An aspartate on a β-strand, flanked in sequence by glycine and valine, marked the site on Suppressor of fused protein (SUFU) from Bradyrhizobium against which a series of nanobody mutants was ranked. All structures and outcomes were computed, so each ranking reflected a prediction and not an assay.

Target sequence: MGESFGKSFTVVEATGDDGETQVWLAVAKPSQALTLVLSAVPEGWTAEVLSVGLTPKQQRMFEELNLEPGDVHRLDKA

Starting nanobody: QWQLVESGGGLVQAGGSLRLSCTASGFTFPIKAMGWYRQTAGNEREWVAFITRYGITQYADSVKGRFTISRDNAKNTVYLQMNSLKPEDTAVYYCAALSRASPSDPSTYRTYWGQGTPVTVSS

Predicted structure:
Amino acid sequence: MGESFGKSFTVVEATGDDGETQVWLAVAKPSQALTLVLSAVPEGWTAEVLSVGLTPKQQRMFEELNLEPGDVHRLDKA
Amino acid sequence: QWQLVESGGGLVQAGGSLRLSCTASGFTFPIKAMGWYRQTAGNEREWVAFITRYGITQYADSVKGRFTISRDNAKNTVYLQMNSLKPEDTAVYYCAALSRASPSDPSTYRTYWGQGTPVTVSS
């Protein structure tokens, strides 16, 4: 969990039935972030908050994408 | 152009019930989930409930057991049944839909908001 320019963000790892993982950035507090990411991934996946910050490159990406509260973005698919 | 049209708000006494509805139209990409947020003056919007296109529901702790979300896929409509209402449930309730933001960015899903429907719970 962290903030960027007054916006709360949370990094979430989602794990699928076959063990596939995806890493997501949610512009939300942790409880809301889990819900948003679970809504974006397939049924039956689970999710966990990661205690990580954004790298400088990810920080710029966050700003350039103009993410707003309630948005989610997949980080691990460049 | 996309629309989210809410209805069902109003004034009700504590302990009472209201049913909100929201119909989505005009979205270019499939809607992954629909739900509700709420906002009081001077505060950030607070998540309330979401339901996925497969019917999986999720609720904020503050409303579990009192609110029920459901959907009608044929009508692209989501409902929020609010029972045992309390004065602290007073807010503007916004319909929300989670959908892909653009064709050029497959990695971003955005929450789209309706105009809101006010709910007042008097003591």

Numbering ran sequentially along each chain, without an antibody scheme. In the starting model, binder CDR3 residues 107–111 lay along the target strand G70–R74, which carried that aspartate, D71. Binder W47, F50, Q58 and L98 met a target helix at Q32, T35, L36 and S39, and binder Y54 reached target E43 in the following loop. Each mutant was built from and compared with the reference, the best design up to that point.

S107I/R110F altered CDR3, where S107 had shared a backbone hydrogen bond with target R74 and R110 had formed a salt bridge with target D71. Predicted binding under these mutations was impaired. The mutant could not be placed reliably on the target. Loss of the charge pair was a plausible cause, although the two changes were not separated.

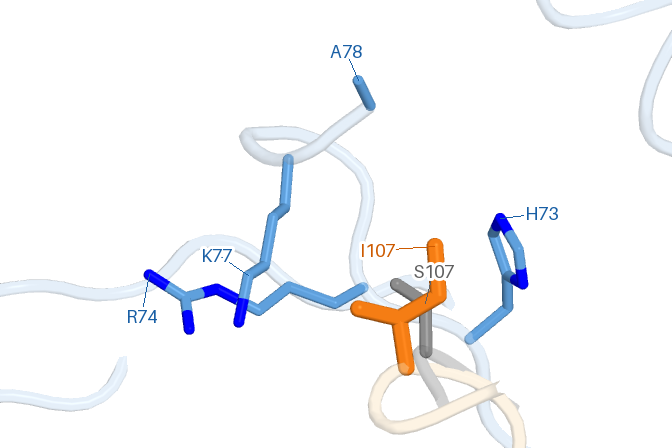
S107I is shown near target H73, R74 and K77, with the old side chain gray, the new one orange and target residues blue. Only one of the repeated predictions is pictured each time, with dashes for its possible hydrogen bonds; the discussion ignores those that don't recur across predictions.

In K32N/T108N, the original CDR1 lysine had grazed target S39 and A40, and the CDR3 threonine had hydrogen-bonded to target H73. Modelled affinity was maintained, and the reference was kept. N32 bonded to the target S39 backbone and CDR2 gained contacts, while N108 merely rested against target H73. The gains may have offset the lost bond.

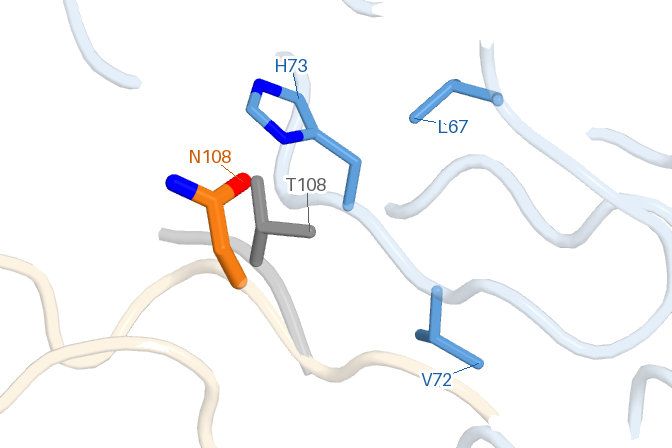
T108N is shown with target L67, V72 and H73.

T52D/S107M replaced a CDR2 threonine that had skimmed target S39 and the serine paired with the target R74 backbone. The mutations improved predicted binding and were carried forward. D52 settled against target S39, and M107 kept the backbone bond while packing against R74. Binder R53 also bonded to the target S39 backbone, and binder L98 met target L36. Closer packing probably helped, but neither mutation could be credited alone.

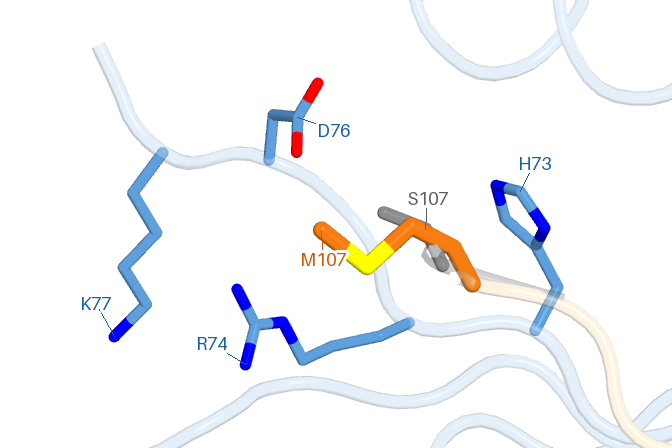
S107M is shown with target H73, R74, D76 and K77.

R53M/Y54D changed the CDR2 residues that had bonded to the target S39 backbone and leaned on target E43, respectively. Introduced into the binder, the pair severely compromised expected affinity. No dependable binding geometry emerged. Methionine lacks arginine's hydrogen-bond donors, and the aspartate may have been repelled by E43.

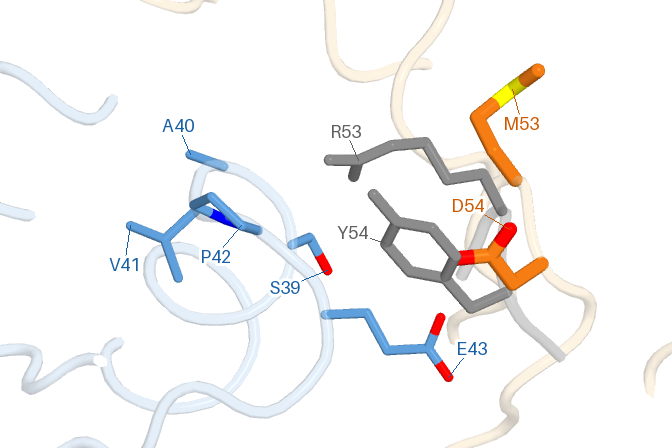
R53M/Y54D is shown beside target residues S39 to E43.

L98K exchanged the CDR3 leucine that had rested on L36 of the target helix. Computed binding under L98K was greatly impaired. The model found no convincing complex, probably because a charged amine is costly to bury against a nonpolar side chain.

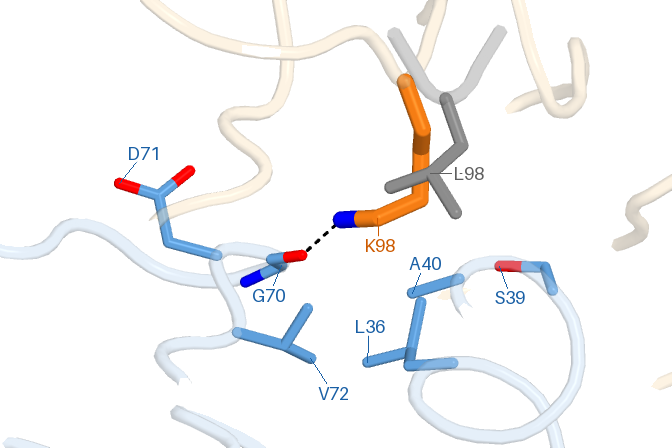
L98K is shown with target L36, S39, A40 and V72.

D105E lengthened a CDR3 aspartate that had only brushed target H73. Predicted affinity for the target worsened. E105 reached target L65, and binder R110 gained hydrogen bonds to the backbone of target L65 and N66. These added contacts did not explain the decline.

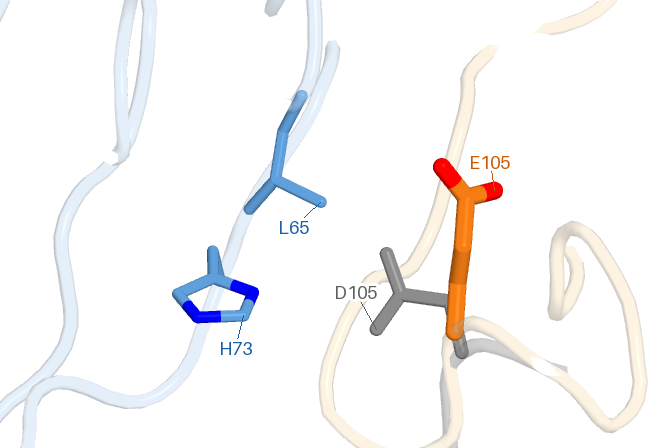
D105E is shown with target L65 and H73.

R110F, made alone, replaced the arginine that had lain against target D71 and paired with its charge. The mutation sharply weakened modelled binding. The nanobody's placement became uncertain, consistent with a phenyl ring offering a carboxylate neither a positive charge nor a conventional hydrogen bond.

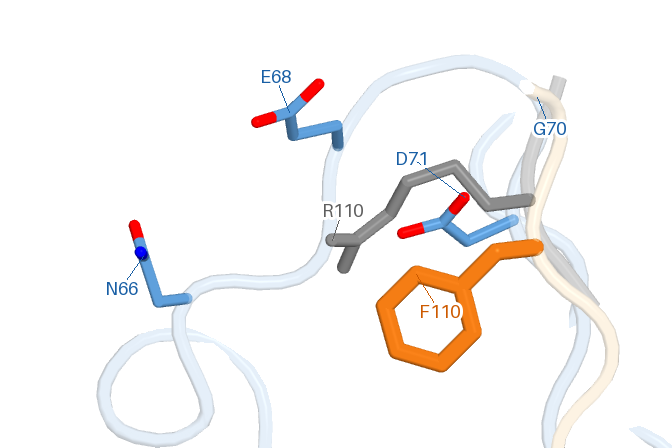
R110F is shown with target N66, E68, G70 and D71.

T108D/Y109R changed the threonine bonded to target H73 and a tyrosine that had nestled against target W24, A40 and V72 while pairing with the V72 backbone. The resulting binder had a heavily compromised predicted affinity. No reliable arrangement was obtained. Arginine probably suited this hydrophobic patch poorly, although D108 may have contributed.

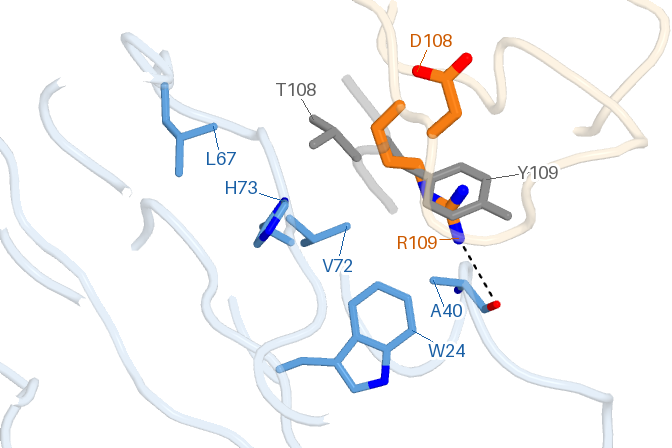
T108D/Y109R is shown with target W24, A40, V72 and H73.

I56R/Q58N altered CDR2, where I56 had made no persistent target contact and Q58 had lain against target T35. Expected binding under the pair was improved, and this mutant became the reference. R56 hydrogen-bonded to the target L38 backbone, N58 added a hydrogen bond to its packing on target T35, and binder K32 closed on target S39. A longer donor and a shorter amide may together have matched the helix better.

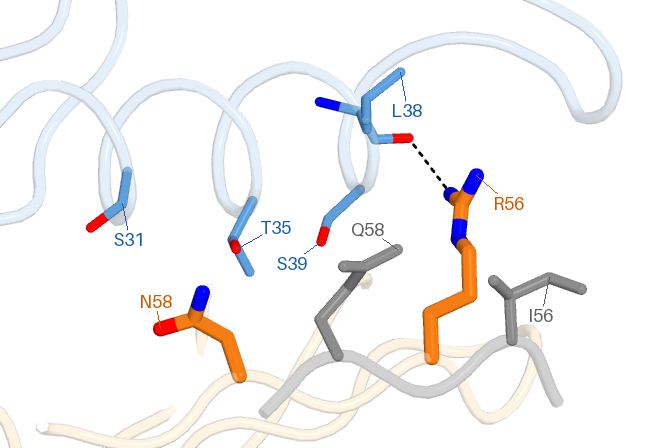
I56R/Q58N is shown with target S31, T35, L38 and S39.

L98S put a small polar residue in place of the leucine adjoining target L36. Computed affinity worsened markedly. S98 held no consistent contact with the target, suggesting that the position needed nonpolar bulk as well as neutrality.

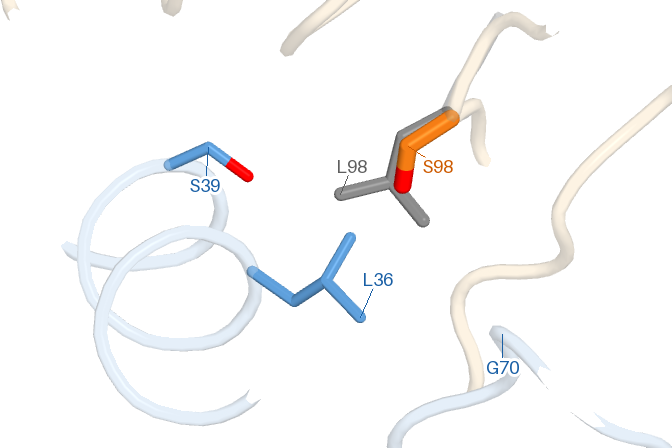
L98S is shown with target L36, S39 and G70.

R56V/R110T removed the arginines that had engaged the target L38 backbone and target D71. The mutations greatly weakened predicted binding. V56 lost steady contact, and T110 touched D71 without a salt bridge. Binder M107 reached target K77, but binder K32, D52 and R53 lost contacts at target S39 and V41. Both shorter side chains probably lacked the reach and polar chemistry of arginine.

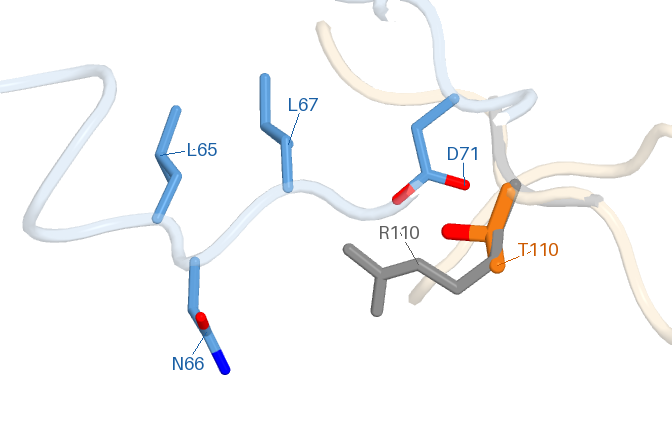
R110T is shown with target L65, N66, L67 and D71.

F50Y/R110N changed a CDR2 phenylalanine lying on target T35 and L36, along with the arginine paired with target D71. In the binder, these mutations left modelled affinity severely compromised. Y50 kept the same neighbours and N110 hydrogen-bonded to D71, while binder D52, Y54 and M107 lost contacts. A neutral amide apparently could not replace the salt bridge, though an effect of Y50 was not excluded.

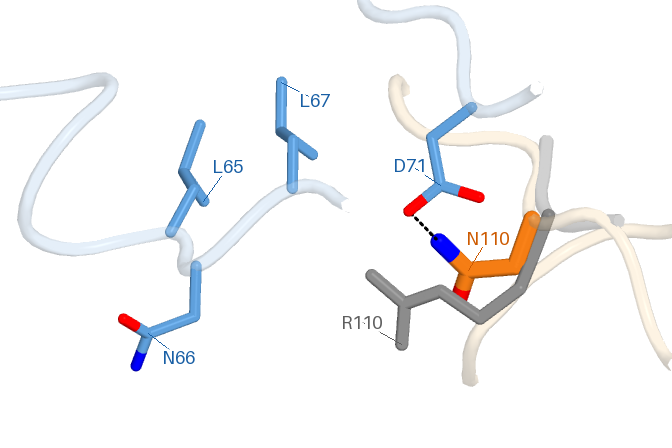
R110N is shown with target L65, N66, L67 and D71.

N58D/L98R introduced charges where the asparagine had bonded to target T35 and the leucine had covered target L36. Predicted binding under this pair was strongly impaired. The complex could not be modelled with confidence. By analogy with L98K, charge at position 98 was the likelier cause.

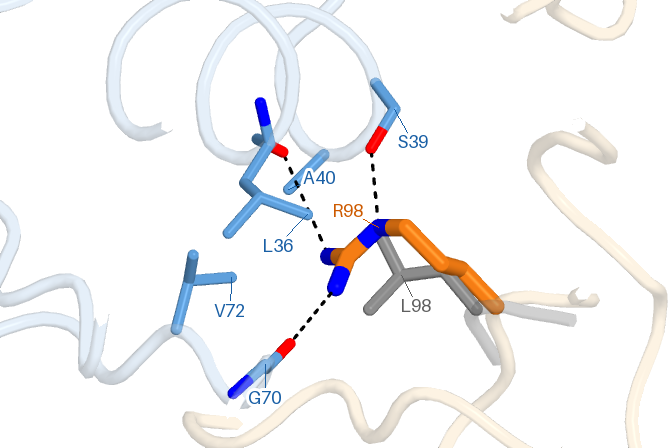
L98R is shown with target L36, S39, A40 and V72.

Y54D/R110Y replaced the tyrosine that had lain on target E43 and bonded to its backbone, together with the salt-bridge partner of target D71. Expected affinity worsened greatly. The nanobody shifted, D54 sat near the like charge of E43, and Y110 retained only packing against D71. Binder D52 and R53 also lost contacts at target S39 and V41. Poorer charge matching at both mutated positions was the probable explanation.

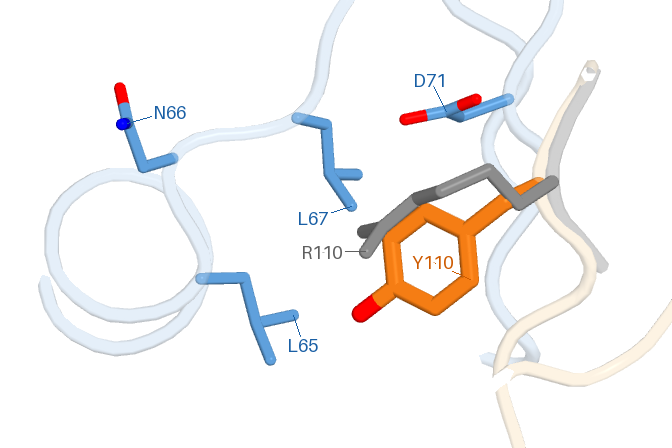
R110Y is shown with target L65, N66, L67 and D71.

R53F/L98I changed the arginine bonded to the backbone of target S39 and V41 and the leucine on target L36. The pair substantially weakened computed binding. F53 made no lasting contact, whereas I98 still met L36. Binder K32 gained contact with target A40, and binder M107 lost a bond to target H73. The missing arginine bonds probably mattered, but isoleucine's different branching may also have been costly.

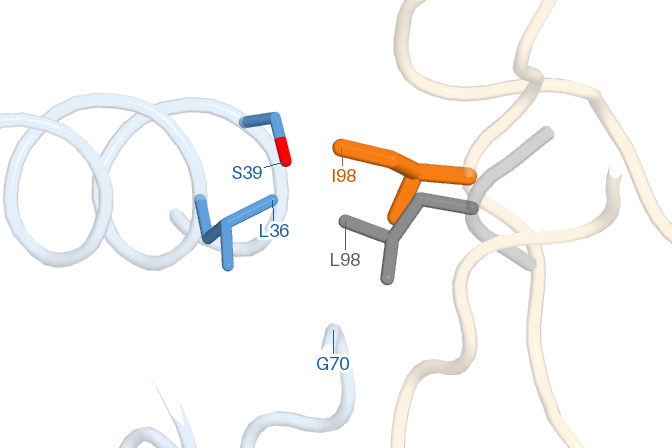
L98I is shown with target L36, S39 and G70.

K32P replaced the CDR1 lysine that had rested against target S39. Introduced into the binder, it improved predicted affinity and was retained in the reference. P32 kept the S39 contact, while binder R53 lost its bond to the target V41 backbone. The contacts did not account for the gain, although proline may have favored a suitable loop conformation.

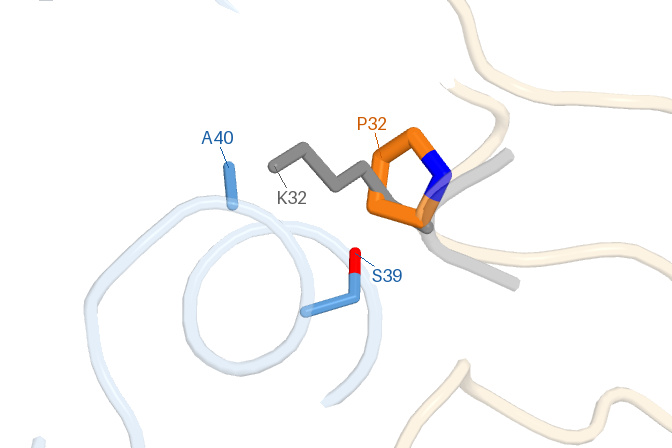
K32P is shown with target S39 and A40.

Y54P/D105N altered the tyrosine engaged with target E43 and an aspartate in marginal contact with target L65 and H73. Modelled binding under these mutations was severely impaired. P54 scarcely reached E43, N105 only grazed L65, and binder M107 and R110 lost bonds to target H73 and L65, respectively. Loss of the tyrosine's ring and hydroxyl, or distortion of CDR2 by proline, offered a plausible explanation.

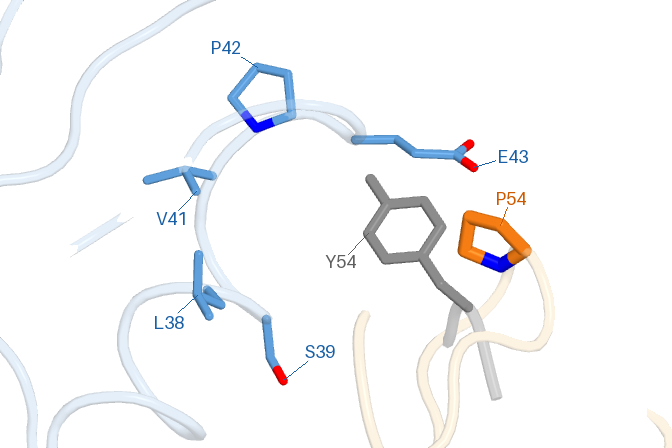
Y54P is shown with target S39, V41, P42 and E43.

D52N/R56W changed the aspartate adjoining target S39 and the arginine that had lain along target L38 and bonded to its backbone. Predicted affinity worsened. W56 kept the packing without the bond, while N52 bonded to S39, and binder Y54 and N58 gained bonds to the target backbone at V41 and S31. These additions may not have compensated for removing the two charged side chains.

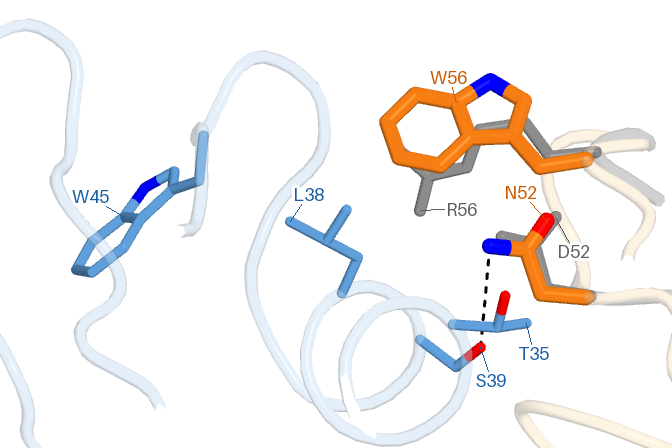
D52N/R56W is shown with target T35, L38, S39 and W45.

R56L/T108Q replaced the residues hydrogen-bonded to the target L38 backbone and target H73. The mutations greatly weakened expected binding. The nanobody moved, leaving L56 at the fringe of target K29 and Q108 bonded to target T46 and E48. Binder M107 and R110 lost bonds to target H73 and L65, suggesting that the new contacts came at the expense of the original CDR3 fit.

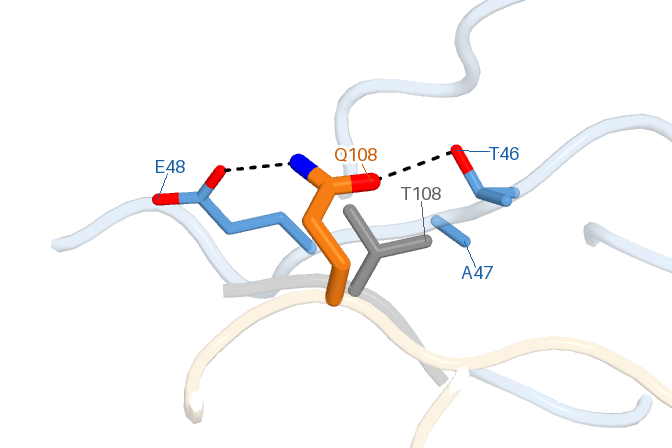
T108Q is shown near target T46, A47 and E48, with the old binder laid onto the new pose.

The best design overall was K32P/T52D/I56R/Q58N/S107M, which ranked far above the starting nanobody and had a confidently predicted interface.

Final nanobody: QWQLVESGGGLVQAGGSLRLSCTASGFTFPIPAMGWYRQTAGNEREWVAFIDRYGRTNYADSVKGRFTISRDNAKNTVYLQMNSLKPEDTAVYYCAALSRASPSDPMTYRTYWGQGTPVTVSS

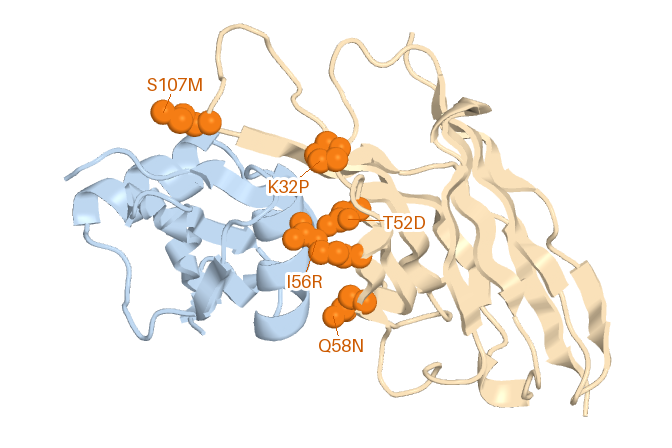
The whole final complex is shown with the target pale blue, the binder pale orange and the side chains that differ from the start as orange spheres.

Taken together, the predictions favored a binder that paired CDR3 with the target strand and held the helix through both nonpolar packing and hydrogen bonds. The clearest preferences, supported by single mutants, were arginine at binder position 110 opposite target D71, leucine at 98 against target L36, and proline over lysine at 32 beside target S39. Aspartate also outranked glutamate at 105.

Double mutants supported the remaining choices less directly. In CDR3, these were tyrosine at 109 on target W24, A40 and V72, a compact neutral polar residue at 108 by target H73, and methionine at 107 along target R74. In CDR2, they were arginines at 53 and 56 to bond with the target backbone, tyrosine at 54 against target E43, aspartate at 52 by target S39, and asparagine at 58 by target T35. The predictions disfavored charged or small polar residues at 98, neutral replacements at 110, and combinations that removed either CDR2 arginine, put a charge at 109, or placed aspartate or proline at 54.